# Mutating a nanobody against an HNH nuclease domain-containing protein

The target is an HNH nuclease domain-containing protein from Mycobacteriales.

Target sequence: MTEIIIDGETVPLQMGRERRLFPAHLRKAIILRDETCIKCGAPPSHTQVHHIQHWTDDGNTDLDNGCLLCQRCHTQVHHHGWDILLGYDRHPWLIPPADIDPQRRALPAHNRRTMRLDDAA

Starting nanobody, numbered sequentially rather than by an antibody scheme: QVQLVESGGGLVQPGGSLRLSCAASGFTISDYSMNWYRQVPGQGLEWVTSIRSSGTTSYADSVKGRFTVSRDNPKSTVSLQMNSLKPEDTGVYYCMARNERRPGLLHWGQGTQVTVSS

Predicted structure:
């Protein structure tokens, strides 16, 4: 899917390298997909959209390269060795650091989990 | 239509071998890194191996020395040779193609079941 209708306008879901920041229409689309912070479940009002592959590592501003994180979970991802993978369901998955899971098995985002993801995990 | 289709899964005894194949259609794999992941239902996705467009390979520690990934760009296929299989290798194996110029552009296969059981 490369476009979506928002407020009667067709808008692109892929902005490529032309814009670093996620515009409002991509944020809205990502909120519809993720619903909450992908790690802890915080409501969208407490979240920002973050690149899955960072801009400085040639990450694009696309629906498939953005996810919702609250500030606390964003800090944990950046400082505690978590990574994010867009999975076969086209939703983000969380890859724990090796000291939490030596196999670094990716866990589903909060809105698709059937089990709780504790802060230690 | 863009599609990845895995095949070659099955039931095998410990110590046995299997060769998985991943066939791409609707796009060329030459600009893509090709990846294998595996999953036991109810558990997380585990990265197994990658082969970049350059031919450079990398492997998870749990499979090094036992698994070999290869690619055939003219045939749009990637293969995973799995030797000395262990029960821990049981799972659904997924092929994933990630565009090296646009890493958010990726495609997943539907998966193929591998069962290693005595």
């Amino acid at each position: 899917m490369t476009e979506i209708i928002i407020d009667g306008e067709t808008v692109p879901l892929q902005m490529g390298r032309e814009r670093r920041l996620f515009p409002a229409h991509l944020r809205k689309a990502i909120i519809l997909r993720d619903e909450t912070c992908i790690k802890c479940g915080a409501p969208p009002s407490h979240t920002q959209v973050h690149h899955i592959q960072h801009w400085t590592d040639d990450g694009n501003t696309d629906l498939d390269n953005g996810c919702l994180l609250c500030q606390r979970c964003h800090t944990q991802v950046h400082h505690h060795g978590w990574d994010i993978l867009l999975g076969y369901d086209r939703h983000p998955w969380l890859i724990p650091p090796a000291d939490i899971d030596p196999q670094r098995r990716a866990l589903p985002a909060h809105n698709r989990r059937t089990m709780r993801l504790d802060d230690a995990a | 239509q863009v599609q990845l289709v895995e095949s070659g899964g099955g039931l095998v005894q410990p110590g046995g071998s299997l060769r998985l194949s991943c066939a791409a259609s609707g796009f060329t794999i030459s600009d893509y890194s090709m990846n294998w992941y595996r999953q036991v239902p109810g558990q997380g996705l585990e990265w197994v191996t990658s082969i970049r467009s350059s031919g450079t390979t990398s492997y998870a520690d749990s499979v090094k020395g036992r698994f070999t990934v290869s690619r055939d760009n003219p045939k749009s296929t990637v293969s995973l040779q799995m030797n000395s299989l262990k029960p821990e290798d049981t799972g659904v194996y997924y092929c994933m193609a990630r565009n090296e110029r646009r890493p958010g552009l990726l495609h997943w296969g539907q998966g193929t079941q591998v069962t290693v059981s005595s």

All structures and binding outcomes here are computed predictions, not laboratory measurements.

## G104→Y

The first candidate puts a tyrosine in the nanobody's CDR3 loop, where G104, lacking a side chain, only grazes target N65. The predicted effect on binding is favorable, and this becomes the working design.

Y104 lies against target Q53, G59 and N65 and hydrogen-bonds to target N60 and D62. Binder R101 also gains a backbone hydrogen bond to target Q53. Tyrosine probably suits this polar loop because it offers both a broad ring for packing and a hydroxyl for amide and carboxylate partners.

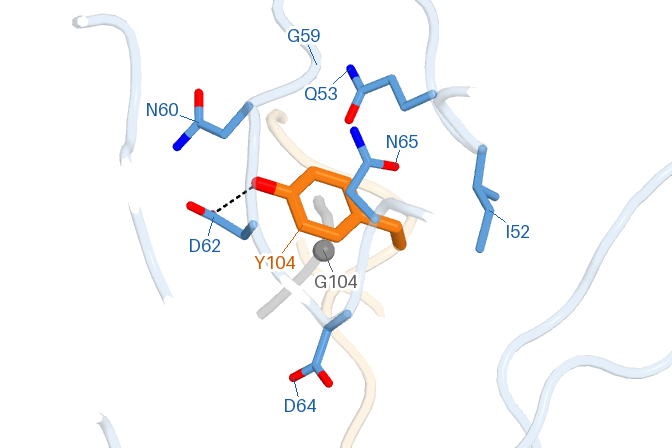
G104→Y, with the old residue in gray, the new side chain in orange and target residues, including Q53, N60, D62 and N65, in blue. Throughout, dashed lines are the polar contacts of just the one model drawn; a bond that most other predictions lack is treated as absent in the text.

## R98→Q/R102→K/L106→M

In CDR3, R98 brushes target L85, R102 lightly contacts target Q53, D58 and N60, and L106 rests on target L86. When all three are mutated, predicted binding weakens, so the working design stays.

M106 still meets target L86, Q98 grazes target Q53, and K102 has no lasting partner. Target Q53 loses its bond with binder R101 and its packing with Y104, which now leans on target N60. A looser hold on Q53 may be the cost, though no single mutation can be blamed.

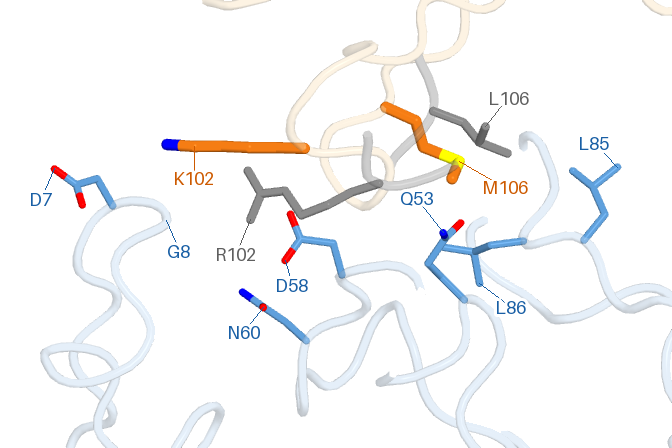
L106→M and R102→K, with target Q53, D58, N60, L85 and L86.

## R101→K/Y104→P/L106→R

This candidate changes R101, which bonds to target Q53; Y104, which bonds to target N60 and D62; and L106, which sits on target L86. Its predicted binding trails that of the working design.

P104 still packs against the target loop and R106 against target L86, but K101 makes no stable contact. Proline cannot supply the tyrosine's hydrogen bonds, which plausibly accounts for part of the loss.

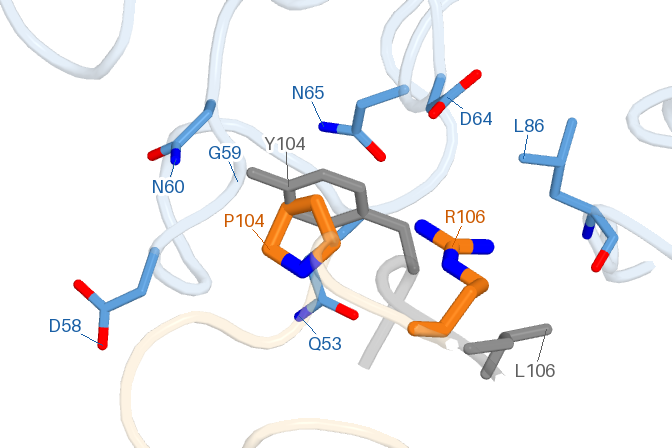
Y104→P and L106→R, with target Q53, G59, N60, N65 and L86.

## R98→P

Binder R98, near the start of CDR3, has only a glancing contact with target L85. With proline there, predicted affinity falls sharply.

The nanobody can no longer be placed reliably on the target. So small a contact hardly explains this; proline, which restricts the backbone and lacks an amide hydrogen, may distort the base of the loop.

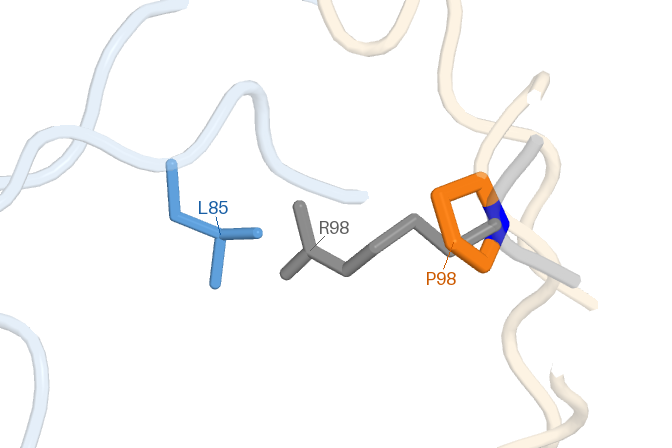
R98→P laid onto the working design's pose, beside target L85.

## Y104→K

Lysine replaces the binder tyrosine that bonds to target N60 and D62. The predicted effect on binding is strongly unfavorable.

K104 packs against target I52 and Q53 and makes backbone-mediated hydrogen bonds with target Q53 and I84. Binder R101 loses its bond to target Q53, L106 leaves target L86, and framework W108 loses its bond to target G87. Although target D62 is acidic, lysine does not pair with it, and the disturbance appears to spread across the interface.

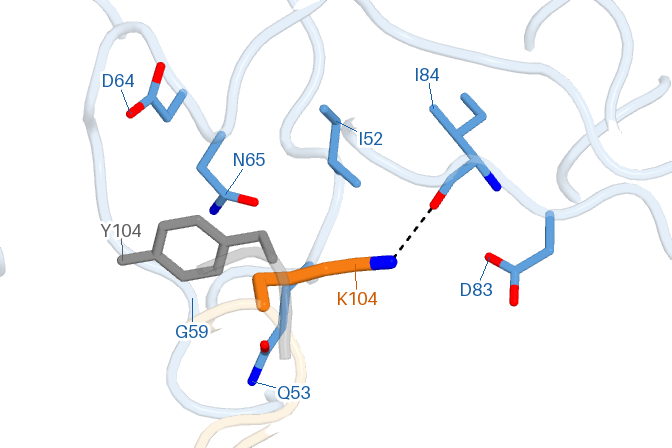
Y104→K, with target I52, Q53, N65 and I84.

## S58→D/R101→K/L106→V

Binder S58, in CDR2, has no persistent target contact, while R101 bonds through the backbone to target Q53 and L106 lies on target L86. When these mutations enter the working design, predicted binding improves, and all three are carried forward alongside Y104.

Binder D58 still has no regular partner, K101 only grazes target Q53, and the smaller V106 keeps the hydrophobic contact with target L86. These contacts do not explain the gain, and the credit belongs to the set.

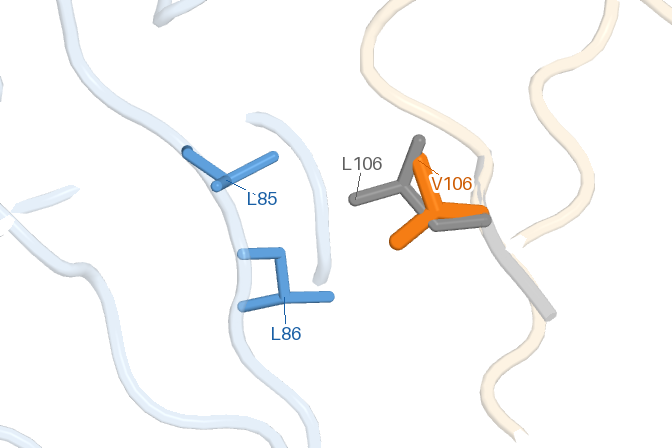
L106→V, with target L85 and L86.

## M96→F/R98→I/V106→I

At the base of CDR3, M96 and R98 both skim target L85, and V106 rests on target L86. This candidate's predicted binding falls far behind that of the working design.

No dependable arrangement of the complex emerges. Hydrophobic side chains generally suit leucines, but a rigid ring and two branched side chains may fit poorly at the base of this loop.

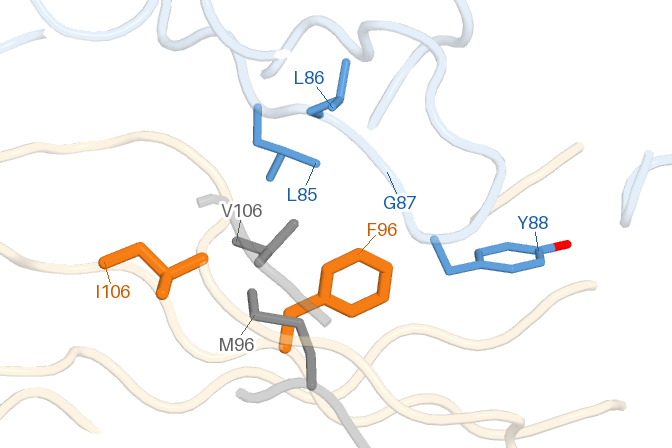
V106→I and M96→F, with target L85, L86, G87 and Y88.

## K101→R/Y104→G/V106→S

Binder K101 grazes target Q53, and V106 contacts target L86. Y104 now packs against target Q53, D64 and N65 while bonding to N60 and D62. With two starting residues restored and serine at 106, predicted affinity drops steeply.

The binding geometry is too uncertain to read. Removing both the tyrosine and a nonpolar partner for target L86 probably weakens two attachment points at once.

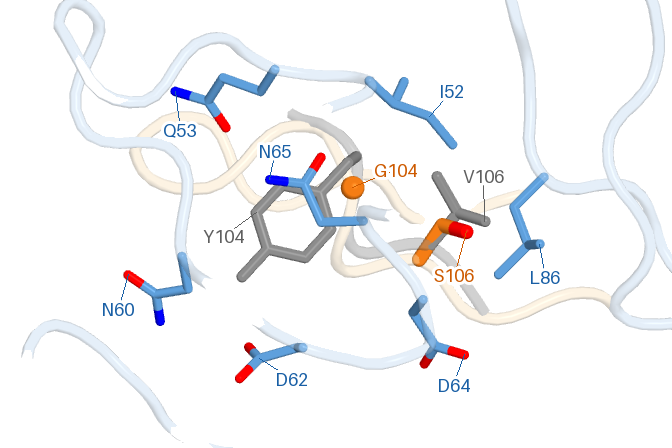
Y104→G and V106→S laid onto the working design's pose, with target Q53, N60, D62 and L86.

## R52→P

Binder R52 lies in CDR2 and makes no consistent contact with the target. The predicted effect of proline on binding is about neutral, and the working design keeps arginine.

P52 is likewise unengaged. The position probably tolerates so drastic a change because it lies outside the interface.

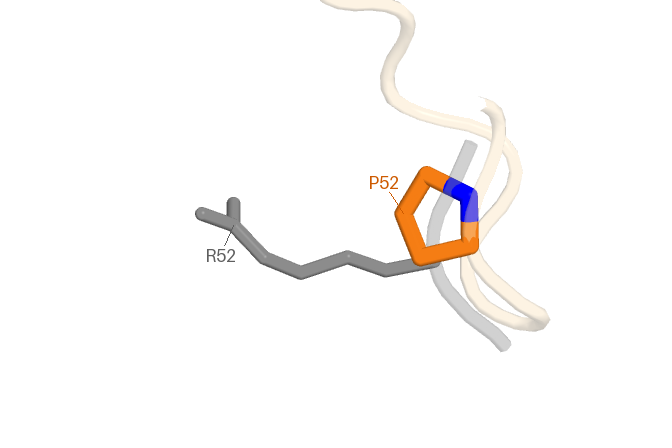
R52→P, with no target residue near enough to draw.

## S53→N/P103→F/V106→I

Binder S53, in CDR2, has no regular partner, P103 leans on target Q53, and V106 on target L86. Introducing these mutations leaves predicted binding essentially unchanged, and none is kept.

F103 packs against target I52 and Q53, and both F103 and K101 form backbone hydrogen bonds to that glutamine. I106 moves to target L85, and Y104 redirects its bond with target N60 to that residue's backbone. The contacts seem to be rearranged without net benefit.

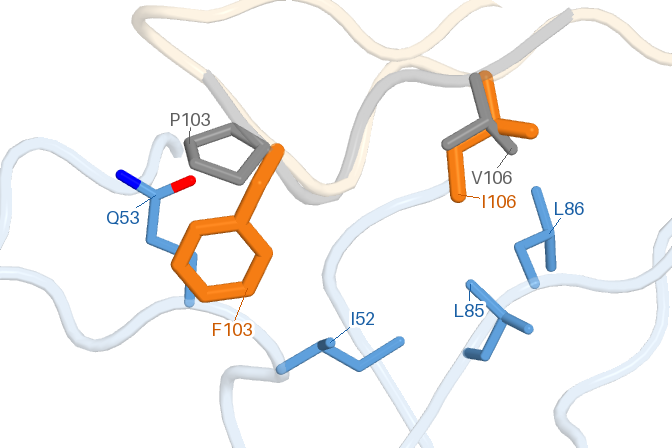
P103→F and V106→I, with target I52, Q53, L85 and L86.

## Y104→W

Tryptophan offers a larger ring in place of binder Y104, which spans target Q53, N60, D62, D64 and N65. Predicted binding trails that of the working design by a wide margin.

The nanobody docks differently, with W104 packing against and hydrogen-bonding to target Q53 alone. Aromatic character seems insufficient: the indole is bulkier and has no hydroxyl at its tip.

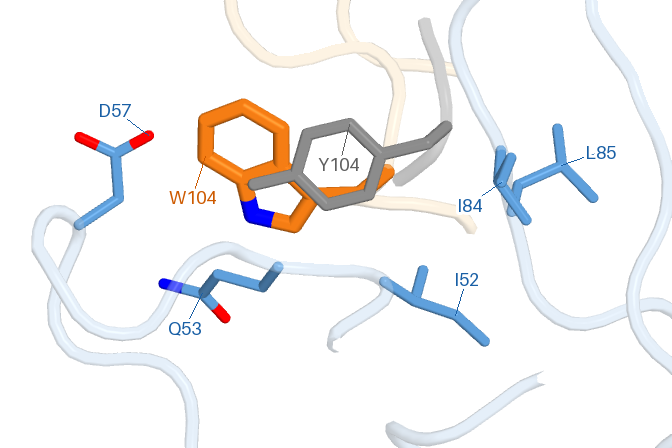
Y104→W, with the old binder laid onto the new pose, near target I52, Q53, D57 and L85.

## R98→H/R102→L/Y104→T

Binder R98 lightly touches target L85, R102 skims target Q53, D58 and N60, and Y104 bonds to target N60 and D62. After the three mutations, predicted affinity decreases greatly.

The complex has no trustworthy placement. Threonine has a hydroxyl but is probably too short to stand in for tyrosine, and losing the two arginines may also matter.

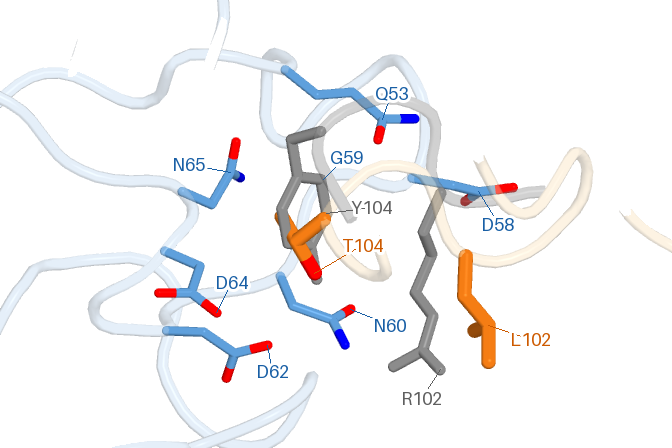
Y104→T and R102→L laid onto the working design's pose, with target Q53, D58, N60 and D62.

## Y104→K alongside D58, K101 and V106

Lysine again replaces the tyrosine bonded to target N60 and D62, now in the updated working design. The expected effect on binding is very unfavorable.

The nanobody shifts, and K104 contacts target I52 and Q53 and forms a salt bridge with target D83. Binder R102 and L105 gain packing with target Q53, as does L45 with target A106. However, binder Y37 leaves target L85, V106 leaves target L86, and W108 loses its bond to target G87. The new charge pair apparently cannot repay these losses and that of the tyrosine.

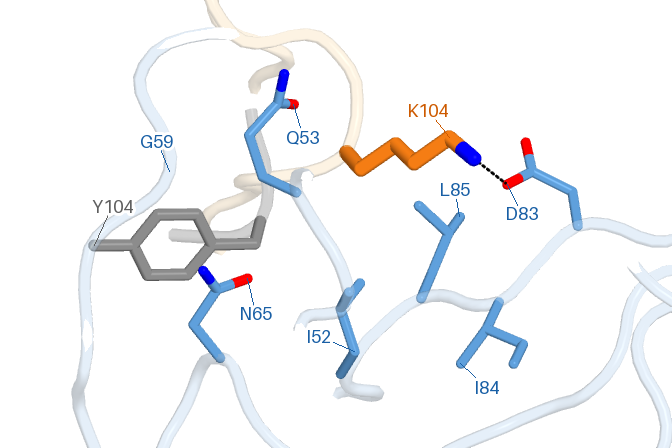
Y104→K, with target I52, Q53, D83 and L85.

## Y104→Q

Glutamine puts a flexible amide where binder Y104 packs into the target loop and bonds to its N60 and D62. With this mutation, modelled binding is weakened.

Q104 keeps a hydrogen bond to target N60 and packs against N60 and N65, but the bond to target D62 is gone. This partial imitation of tyrosine may explain why it costs less than lysine or tryptophan.

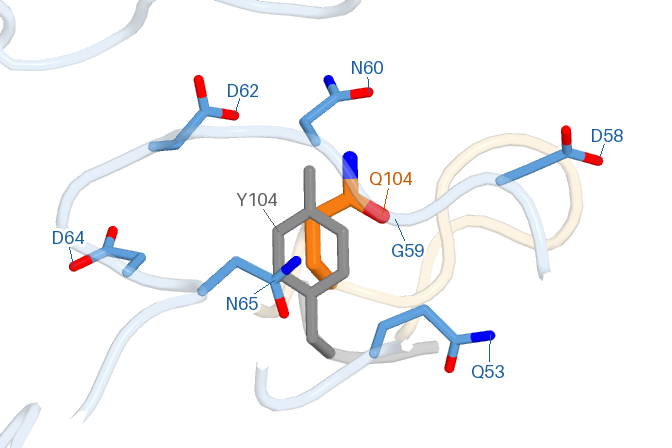
Y104→Q, with target Q53, N60, D62 and N65.

## R102→Q/Y104→H/V106→W

Binder R102 brushes target Q53, D58 and N60, Y104 holds target N60 and D62, and V106 meets target L86. The candidate's predicted binding falls well short of the working design's, a large loss.

In a shifted complex, W106 spreads over target L85, L86, G87 and W93. H104 merely grazes target L85, Q102 has no stable partner, and W108 loses its bond to target G87. Broader hydrophobic packing does not appear to compensate for releasing the polar loop.

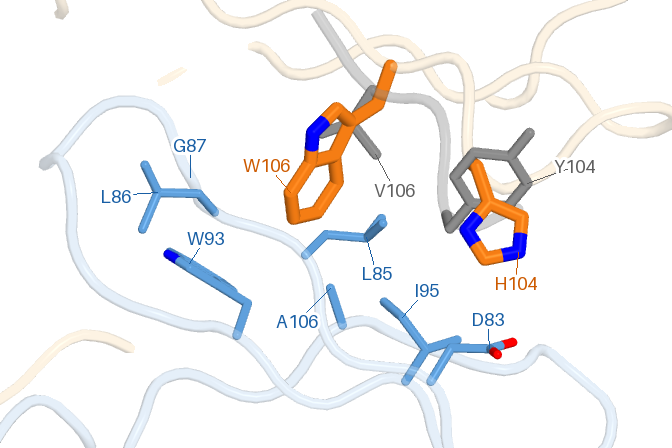
Y104→H and V106→W, with the old binder laid onto the new pose, near target L85, L86, G87 and W93.

## P103→A

Binder P103 rests against target Q53, just before the tyrosine. With alanine in its place, computed affinity decreases sharply.

No reliable docking remains. Proline may hold the loop in shape, yet phenylalanine is tolerated here in combination with other mutations. Alanine perhaps supplies neither the rigidity of one nor the packing surface of the other.

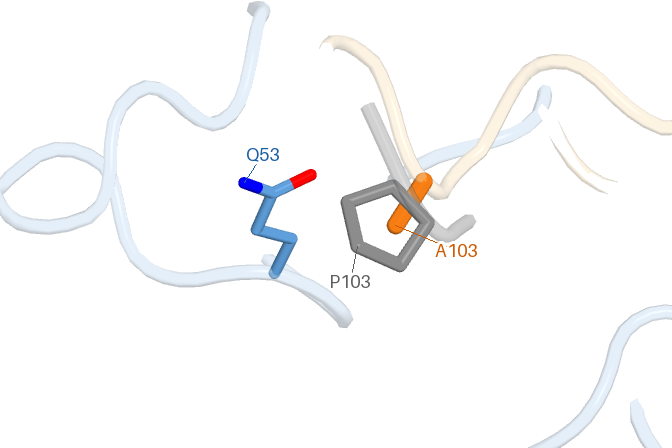
P103→A laid onto the working design's pose, beside target Q53.

## Y104→N

Asparagine brings a short amide to the binder position that reaches target N60 and D62. Its predicted effect on binding is heavily unfavorable.

N104 packs against target N65 and makes a backbone hydrogen bond to target Q53, while V106 loses target L86. One methylene shorter than glutamine, asparagine bonds to neither of the tyrosine's hydrogen-bond partners, suggesting that reach matters.

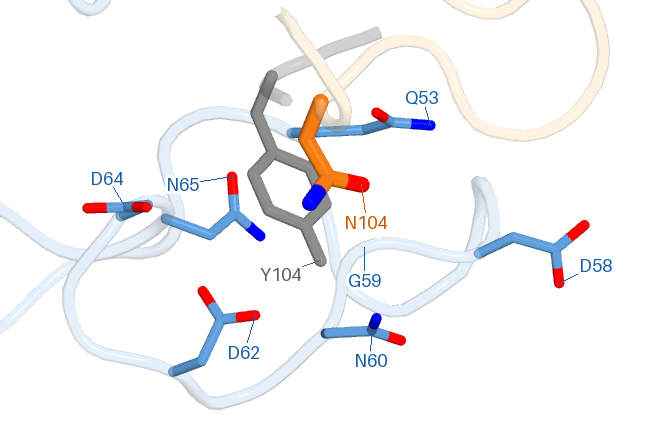
Y104→N, with target Q53, N60, D62 and N65.

## R98→L

Leucine places a nonpolar side chain where binder R98 skims target L85. Once it is introduced, predicted binding is greatly weakened.

The nanobody's position becomes uncertain, so contacts offer no explanation. Since leucine and proline both fare badly, proline's backbone constraint cannot be the whole story at 98. Arginine itself may support the shape of CDR3.

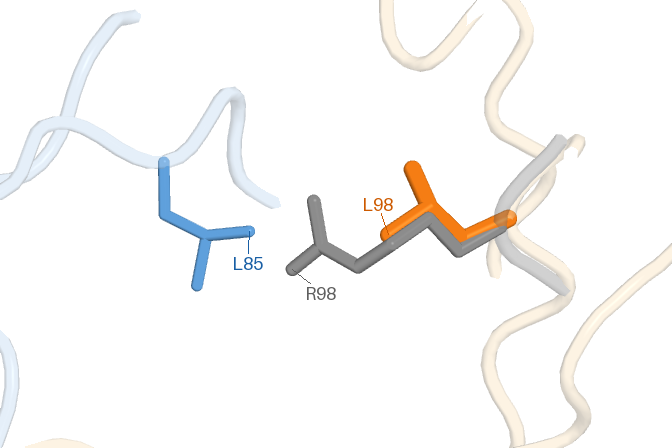
R98→L laid onto the working design's pose, beside target L85.

## P103→Q/Y104→F/V106→I

Binder P103 lies on target Q53, Y104 bonds to target N60 and D62, and V106 lies on target L86. This candidate's expected binding lags behind that of the working design.

Q103 and F104 make backbone hydrogen bonds to target Q53, and I106 trades target L86 for a backbone bond to target R90. F104 packs against target Q53, G59, N60 and N65 but lacks the tyrosine's bonds. That fits a role for the hydroxyl, although the accompanying mutations prevent a clean test.

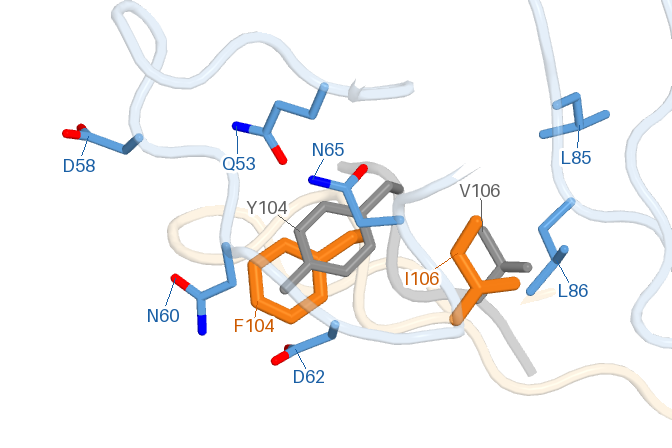
Y104→F and V106→I, with target Q53, N60, D62, N65 and L86.

## What this target wants from a binder

The design with the best predicted binding carries S58→D/R101→K/G104→Y/L106→V, and its interface is modelled with confidence.

Final sequence: QVQLVESGGGLVQPGGSLRLSCAASGFTISDYSMNWYRQVPGQGLEWVTSIRSSGTTDYADSVKGRFTVSRDNPKSTVSLQMNSLKPEDTGVYYCMARNEKRPYLVHWGQGTQVTVSS

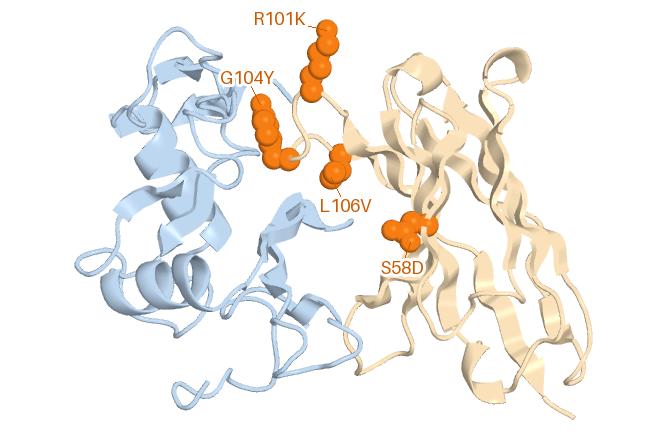
The final complex, with the target pale blue, the binder pale orange and side chains that differ from the start as orange spheres.

The predictions favor a binder that holds two regions of the target. The first, around the target's L85–G87 strand, is bound mainly by the framework. Binder Y37 covers target L85, while W108 packs against target L85, G87 and Y88 and hydrogen-bonds to the backbone of L86 and G87. Binder Q39, L45 and Y94 surround target Y88, with Q39 adding a hydrogen bond. L45 also contacts target W93 and pairs backbones with target A106, and E46 rests on target R105. These framework residues are never mutated, so the case for keeping them rests on their modelled contacts.

The second region is the target's polar loop around Q53 and N60–N65. Here the predictions favor tyrosine at binder position 104, for its ring packing and its hydrogen bonds to target N60 and D62. It is the only mutation shown to help on its own. Around it they favor arginine at 98, proline at 103 (phenylalanine is tolerated in one combination), and a modest aliphatic side chain such as valine at 106 against target L86. Binder D58 and K101 arrive with V106, so their separate contributions are unknown.

The predictions argue against replacing Y104, even with another aromatic or polar residue, against alanine at 103, and against proline or leucine at 98. They also disfavor gaining a salt bridge or a larger hydrophobic contact at the expense of the existing hold on the loop and strand.